Mutating a nanobody against a Collinsella XRE family transcriptional regulator

The target is an XRE family transcriptional regulator from Collinsella: MDERAKQILGRRVEETRRDLGISKVDFCVATGISRPYLDRIEDGTANFTLKVLFKIAPALGMTVSELLEGIE

The starting binder is a nanobody, numbered sequentially along its chain: EVQLVESGGGVVQPGGSLRLSCAASGFTFSSYAMYWYRQAAGIERELIASINKDGETFYVDSVKGRFTISRDNSENTMYLQMNSLRAEDTGLYYCARLNRPSGYYARTIGYWGQGTLVTVSS

Structure prediction before any mutation:
């Protein structure tokens, strides 16, 4: 996954989570990912596995396809 | 015109159950994620559950295992089954829809129902 894709996904996760009113703590508890990993995701410095995408997307009200929309 | 109408609230004892409904109209219901929020007195609205267009669900920890969100796209209706109710579940329950059906950018809640009151008291 290139650096631009990580930046776009990270921004998407952060902005959608905040707009829905989900704290980082609640998001981590619900998705099962660690807080340091969420921080790296939102900073655009983490690689996503497919397994992680399937945990994150429903927590944002998205399908994985929607979460990845427009990323090449 | 988008309309969201909640129903099913009421007064129950701790440990009781209620089922909330959100009847939707004015849009293609099956294309949207739908959300339940609640608001206790003196507190901001908090997201409690959501269901995406494919039926995948999300719950905050405080309701996980007790509440079940579901949707019936043929009836344009979302449901929230609430079991094992506690006093802290008391509040006004809103259904909500995002301002647009999809997108890879941040999406905001654009539409709210009027709310249905749930009171859990002994």
């Amino acid at each position: 996954m290139d650096e631009r894709a990580k930046q776009i996904l990270g921004r998407r996760v952060e902005e959608t989570r905040r707009d829905l009113g989900i704290s980082k703590v609640d998001f981590c508890v619900a998705t099962g990912i660690s807080r340091p990993y969420l921080d790296r995701i939102e900073d655009g410095t983490a690689n996503f596995t497919l397994k992680v995408l399937f945990k994150i997307a429903p927590a944002l009200g998205m399908t994985v396809s929607e979460l990845l929309e427009g990323i090449e | 015109e988008v309309q969201l109408v909640e129903s099913g609230g009421g007064v129950v004892q701790p440990g009781g159950s209620l089922r909330l409904s959100c009847a939707a109209s004015g849009f293609t219901f099956s294309s949207y994620a739908m959300y339940w929020y609640r608001q206790a007195a003196g507190i901001e609205r908090e997201l409690i559950a959501s269901i995406n267009k494919d039926g995948e669900t999300f719950y905050v920890d405080s309701v996980k295992g007790r509440f079940t969100i579901s949707r019936d796209n043929s009836e344009n209706t979302m449901y929230l089954q609430m079991n094992s109710l506690r006093a802290e579940d008391t509040g006004l329950y809103y259904c909500a829809r995002l301002n647009r059906p999809s997108g890879y950018y941040a999406r905001t809640i654009g539409y709210w129902g009027q709310g249905t009151l749930v009171t859990v008291s002994s």

All structures and binding outcomes here are in silico predictions from a model of the interface, not measurements.

1. Q: Binder D54 in CDR2 rests against target T63, and A106 in CDR3 against target E15. How does D54A+A106G affect the predicted thermodynamic favourability of binding?

A: It goes up, and this variant becomes the parent sequence. A54 only grazes target T63, and G106 has no lasting contact. Removing an acid near target E66 may help, but neither mutation can be credited alone.

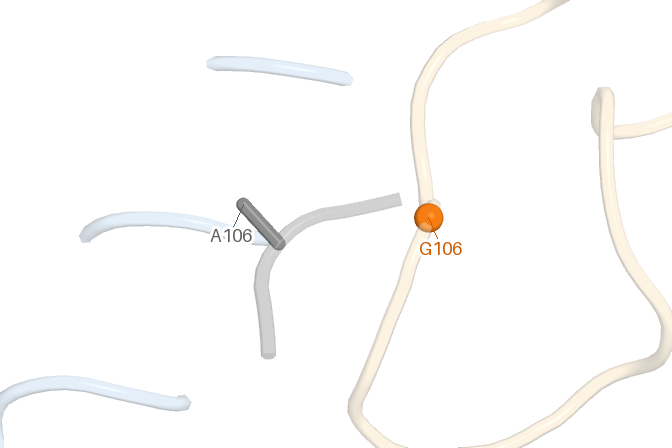
A106G, with the old binder overlaid on the new pose, the old side chain gray and the new residue orange; target residues, blue in close-ups, are too distant to appear. Throughout, dashed lines are the polar contacts of just the one model drawn; a bond that most other predictions lack is treated as absent in the text.

2. Q: Binder F58 in CDR2 lies against target I22, A30 and A59, while I109 in CDR3 brushes target L20. Claim: the F58W+I109T variant and the parent sequence are predicted to bind about equally. True or false?

A: False; the variant is predicted to bind worse. W58 keeps the same partners, T109 loses touch, and the pose shifts. Binder Y35, R100 and P101 gain contacts with target G61, E69 and T16 respectively, while binder S102 loses a hydrogen bond to target E66. The larger ring may displace the binder, though either mutation could be responsible.

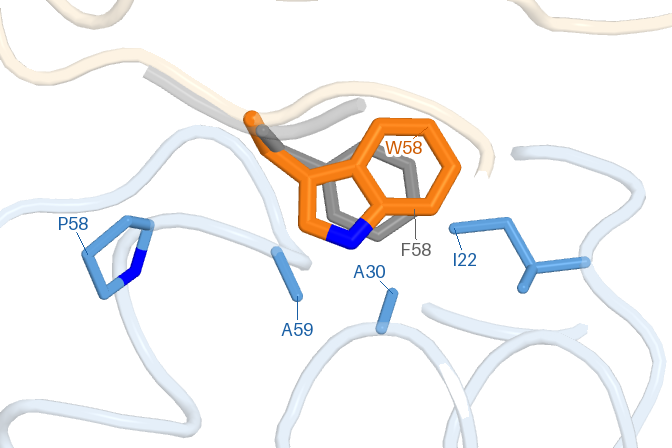
F58W beside target I22, A30, P58 and A59.

3. Q: Binder E56 in CDR2 leans on target P58. Tell me what E56L does to predicted affinity.

A: It lowers it. L56 still meets target P58, but binder S102 loses its hydrogen bond to target E66. The local contacts do not explain the decline; perhaps this spot suits a polar side chain.

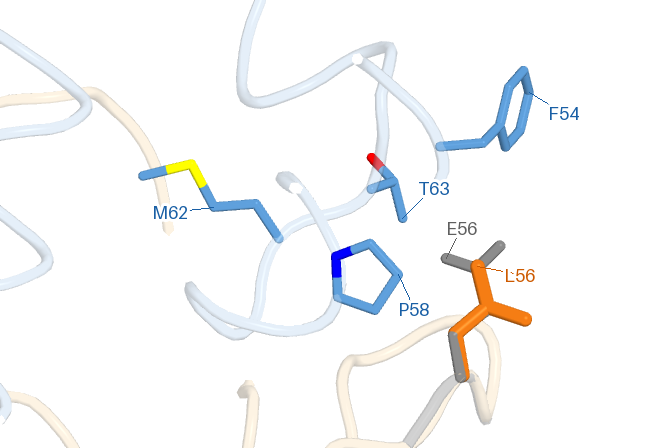
E56L with target F54, P58, M62 and T63.

4. Q: Binder A33 in CDR1 sits against target G61, and Y104 in CDR3 against target R12. How does A33T+Y104G affect the computed favourability of binding?

A: It goes down sharply. T33 adds a hydrogen bond to the backbone of target G61, while G104 only skims target R12 and E69. The binder's G103 backbone bonds to target E69, but N52 loses packing against target M62, and K53 and S102 lose contacts with target E66. Crowding at position 33 and loss of the ring at 104 are both plausible causes.

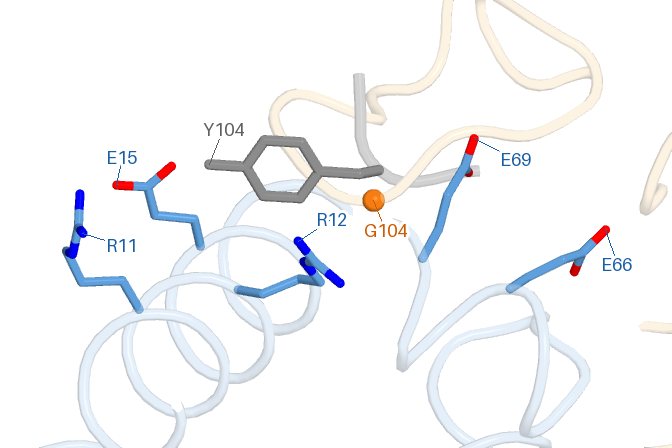
Y104G near target R11, R12, E15, E66 and E69.

5. Q: Binder S31 in CDR1 has no stable contact with the target. Claim: the S31D variant and the parent sequence are predicted to bind about equally. True or false?

A: True, about equally, so the parent sequence stays. D31 makes no stable contact either, and its charge is probably too far away to matter.

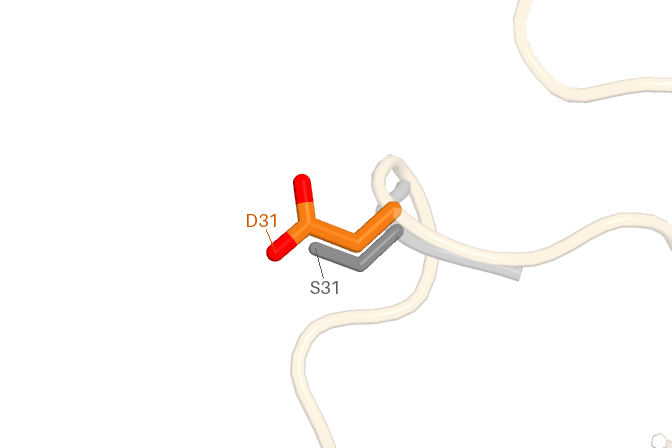
S31D, with no target residue near enough to draw.

6. Q: Binder R107 in CDR3 lies against target T16 and M62. Tell me what R107H does to modelled affinity.

A: It leaves it essentially unchanged, and the mutation is not kept. H107 retains target M62 but lets go of T16, while binder Y35 gains a hydrogen bond to the backbone of target L60. Arginine's reach and charge seem dispensable here.

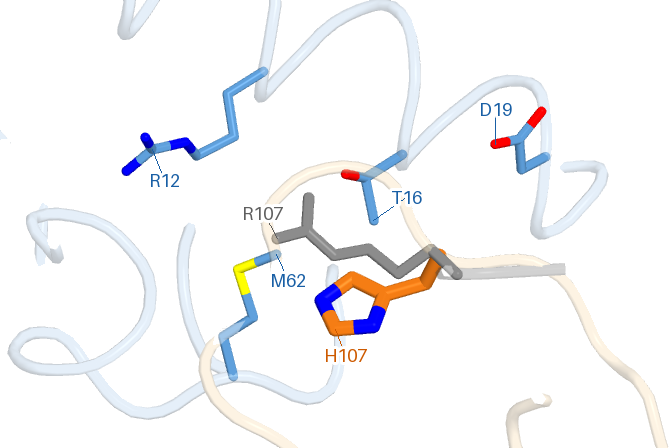
R107H with target R12, T16, D19 and M62.

7. Q: Binder K53 in CDR2 presses against target E66 and forms a salt bridge with it. How does K53N affect the predicted favourability of binding?

A: It goes down steeply. N53 hardly reaches target T63 and E66. Binder S102 also loses its bond to target E66, although Y35 gains one to the target L60 backbone. The likely cause is the missing salt bridge, which short, neutral asparagine cannot supply.

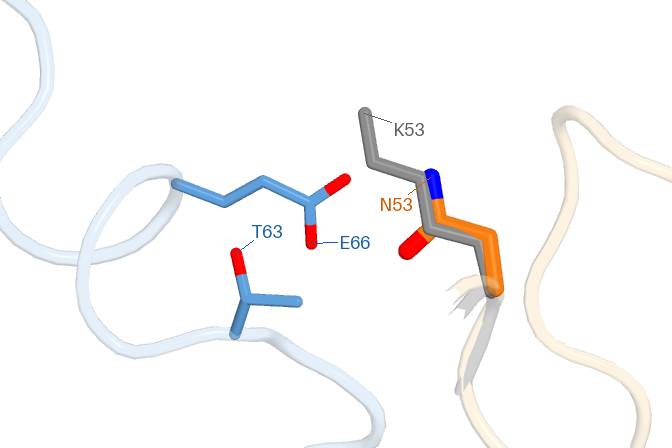
K53N beside target T63 and E66.

8. Q: Binder Y104 rests on target R12. Claim: the Y104P variant and the parent sequence are expected to bind about equally. True or false?

A: True, and the parent sequence is retained. P104 contacts target R12 and E69, while binder S102 loses its hydrogen bond to target E66. Proline's compact ring may offer enough packing to stand in for tyrosine.

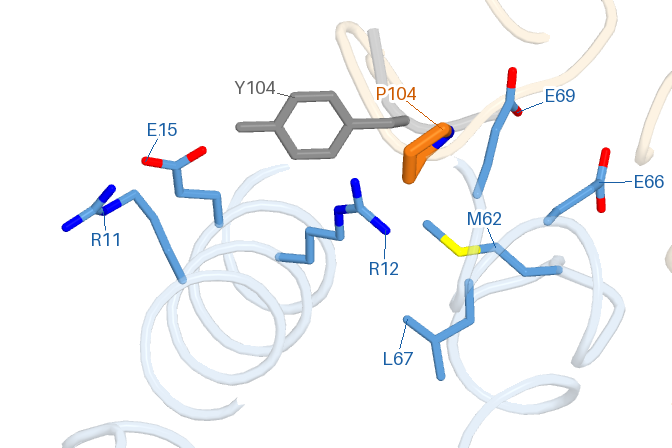
Y104P among target residues including R12, M62, E66 and E69.

9. Q: Binder A33 touches target G61, and binder Y104 touches target R12. Tell me what A33K+Y104R does to predicted affinity.

A: It lowers it greatly, and the model finds no reliable placement for the binder. Lysine may be too long to fit against target G61, and arginine may be repelled by target R12, but the trial cannot separate these effects.

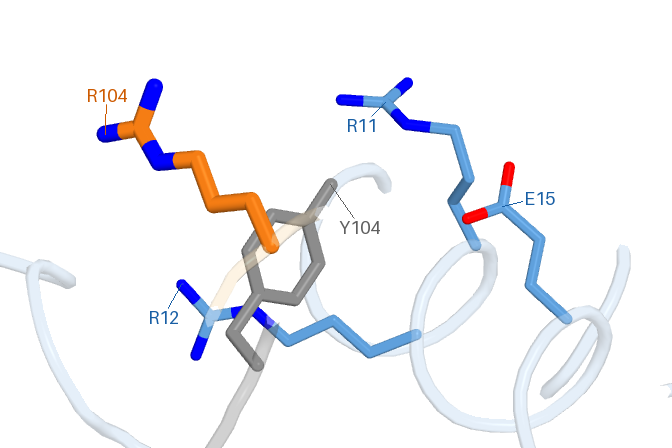
Y104R overlaid on the earlier pose, near target R11, R12 and E15.

10. Q: Binder L98 in CDR3 makes only glancing contact with target L20. How does L98S affect the computed favourability of binding?

A: It goes up, and L98S joins the parent sequence. S98 has no lasting target contact, but binder T108 now hydrogen-bonds to target D19, and I109 settles against target L20. The smaller residue may let the loop sit closer to this helix. Binder S102 loses its bond to target E66, so that bond appears inessential.

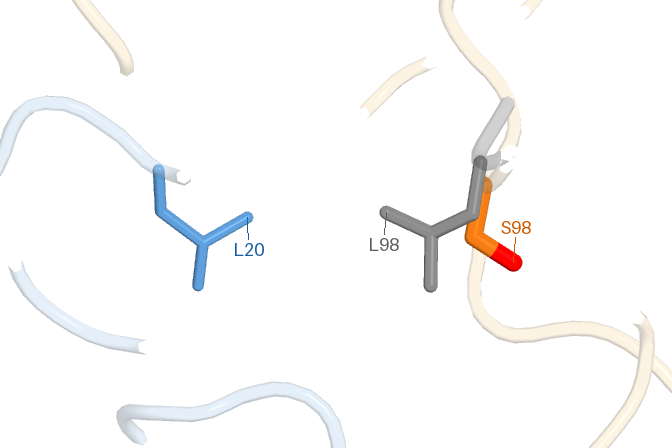
L98S near target L20.

11. Q: In CDR2, binder K53 holds its salt bridge to target E66, and Y59 grazes target A30. Claim: the K53Y+Y59L variant and the parent sequence are predicted to bind about equally. True or false?

A: False; predicted binding is far worse. Y53 lies against target T63 and E66 without a salt bridge, and L59 still grazes target A30. Binder K64, G103 and Y105 gain hydrogen bonds to target A30, E66 and R12 respectively, while T108 loses its bond to target D19. Given K53N, the lost charge is the likeliest cause, though Y59L may contribute.

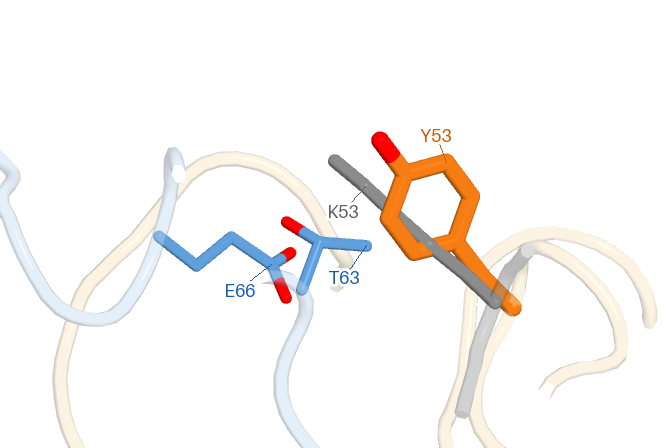
K53Y beside target T63 and E66.

12. Q: Binder T57 in CDR2 just brushes target P58. Tell me what T57D does to expected affinity.

A: It leaves it about the same, and the mutation is not carried forward. D57 makes the same faint contact, suggesting that this side chain contributes little to the interface.

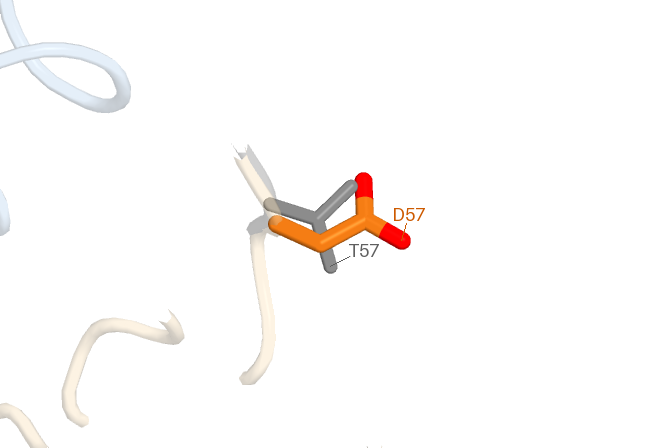
T57D, with no target residue close enough to show.

13. Q: Binder Y104 lies against target R12. How does Y104F affect the predicted thermodynamic favourability of binding?

A: It goes up, and Y104F enters the parent sequence. F104 keeps target R12 and also reaches M62, E66 and L67. Without a hydroxyl that needs water or a hydrogen-bond partner, the ring can probably settle more easily against the target's nonpolar methionine and leucine.

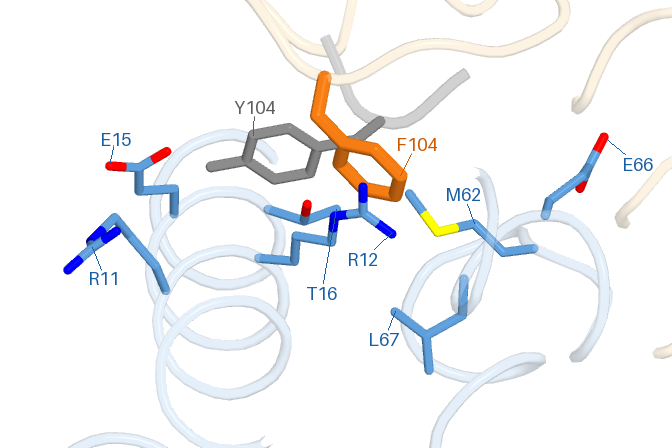
Y104F among target residues including R12, M62, E66 and L67.

14. Q: Binder F58 covers target I22, A30 and A59. Claim: the F58E variant and the parent sequence are modelled as binding about equally. True or false?

A: False; modelled binding is much worse, with no dependable pose from which to read contacts. Glutamate probably fails to cover this hydrophobic patch, where burying its charge would be costly.

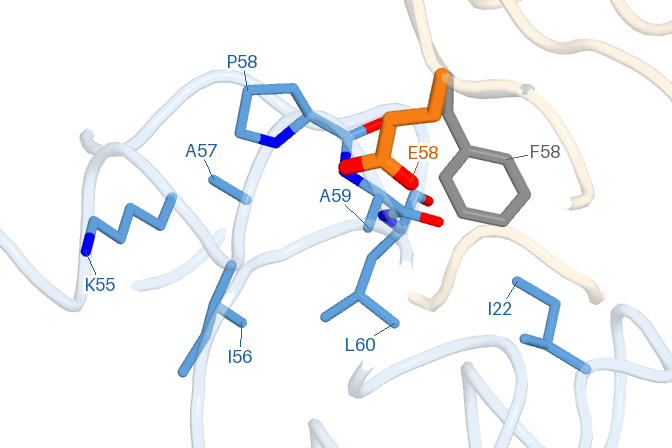
F58E overlaid on the earlier pose, with target residues including I22, P58, A59 and L60.

15. Q: Binder A33 sits against target G61, a loop residue. Tell me what A33V does to computed affinity.

A: It lowers it severely, and the binder can no longer be placed with confidence. Glycine allows a very close approach, which probably leaves room for a methyl group but not for branched valine. Such crowding would also fit the results for the variants carrying A33T and A33K.

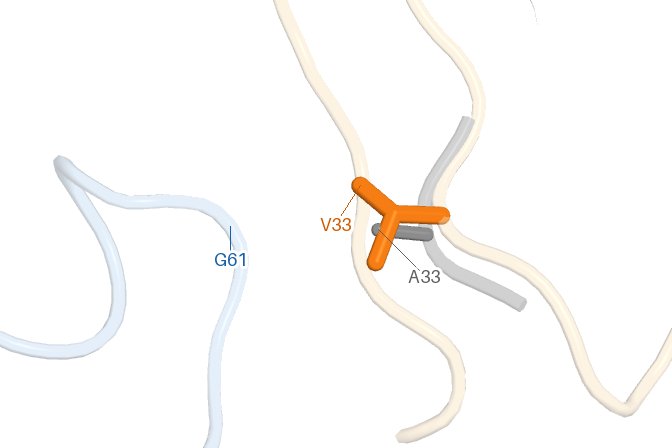
A33V beside target G61.

16. Q: In CDR3, binder S102 now hydrogen-bonds to target E69, and F104 nestles among target R12, M62, E66 and L67. How does S102R+F104W affect the predicted favourability of binding?

A: It goes down. R102 merely grazes target E66. W104 keeps target R12 and M62 and bonds backbone to backbone with E66, but loses L67. Binder R107 gains contacts with target T16, G61 and M62, while T108 and I109 lose contacts around target D19 and L20. The added bulk may rearrange the loop, though neither mutation can be singled out.

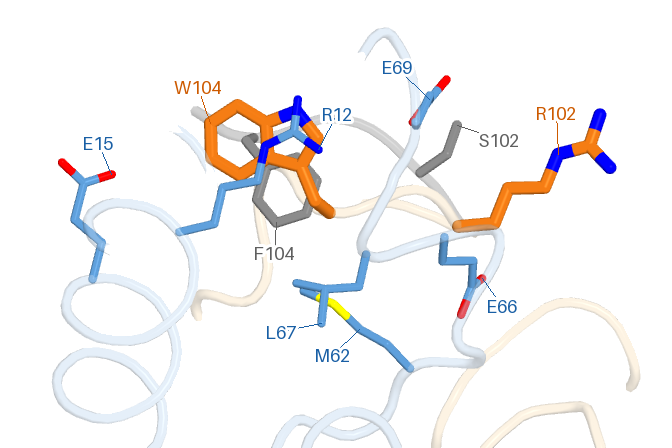
S102R+F104W, with the old binder overlaid on the new pose, near target R12, E15, M62, E66, L67 and E69.

17. Q: Binder N52 in CDR2 fits against target G61 and M62 and hydrogen-bonds to the M62 backbone. Claim: the N52M variant and the parent sequence are predicted to bind about equally. True or false?

A: False; the variant is predicted to bind far worse, and no trustworthy pose emerges. Methionine cannot replace the amide's hydrogen bond, and its length may also crowd the target loop.

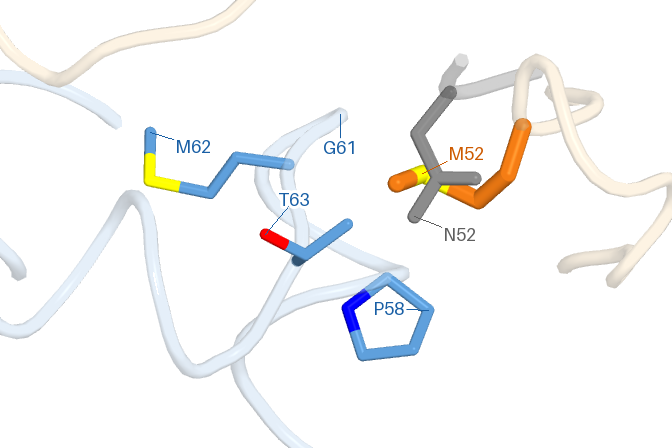
N52M with target P58, G61, M62 and T63.

The best design carries D54A+L98S+Y104F+A106G, has a confidently modelled interface and is predicted to bind far better than the start: EVQLVESGGGVVQPGGSLRLSCAASGFTFSSYAMYWYRQAAGIERELIASINKAGETFYVDSVKGRFTISRDNSENTMYLQMNSLRAEDTGLYYCARSNRPSGFYGRTIGYWGQGTLVTVSS

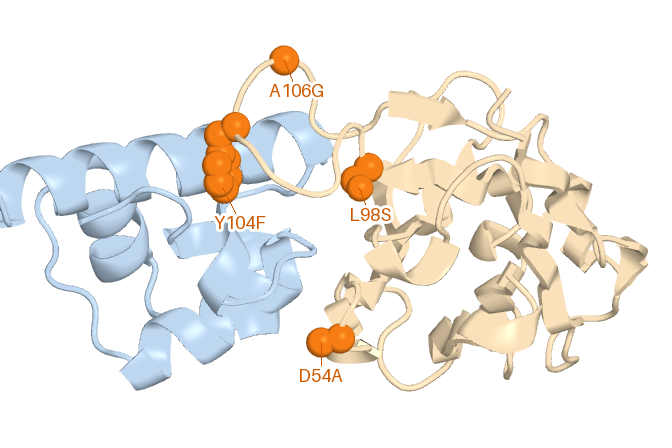
The final complex, with the target pale blue, the binder pale orange and the side chains that differ from the start as orange spheres.

Against this target, the predictions favour a close fit to the loop at G61 and M62, provided by a small alanine at binder position 33 and a hydrogen-bonding asparagine at 52. Beside them, binder 53 is best as a long, positive lysine that pairs with target E66. Phenylalanine suits both binder 58, over target I22, A30 and A59, and binder 104, among target R12, M62, E66 and L67. Glutamate is preferred to leucine at binder 56, and serine to leucine at 98, where it may help T108 and I109 engage target D19 and L20.

The predictions argue against enlarging binder 33, replacing the amide at 52 with a nonpolar chain, removing the charge at 53 or putting an acid at 58. Tryptophan at 58 or 104 also looks unpromising, though each appears only alongside another mutation. Binder positions 31, 57 and 107 tolerate the mutations tried, with no predicted gain.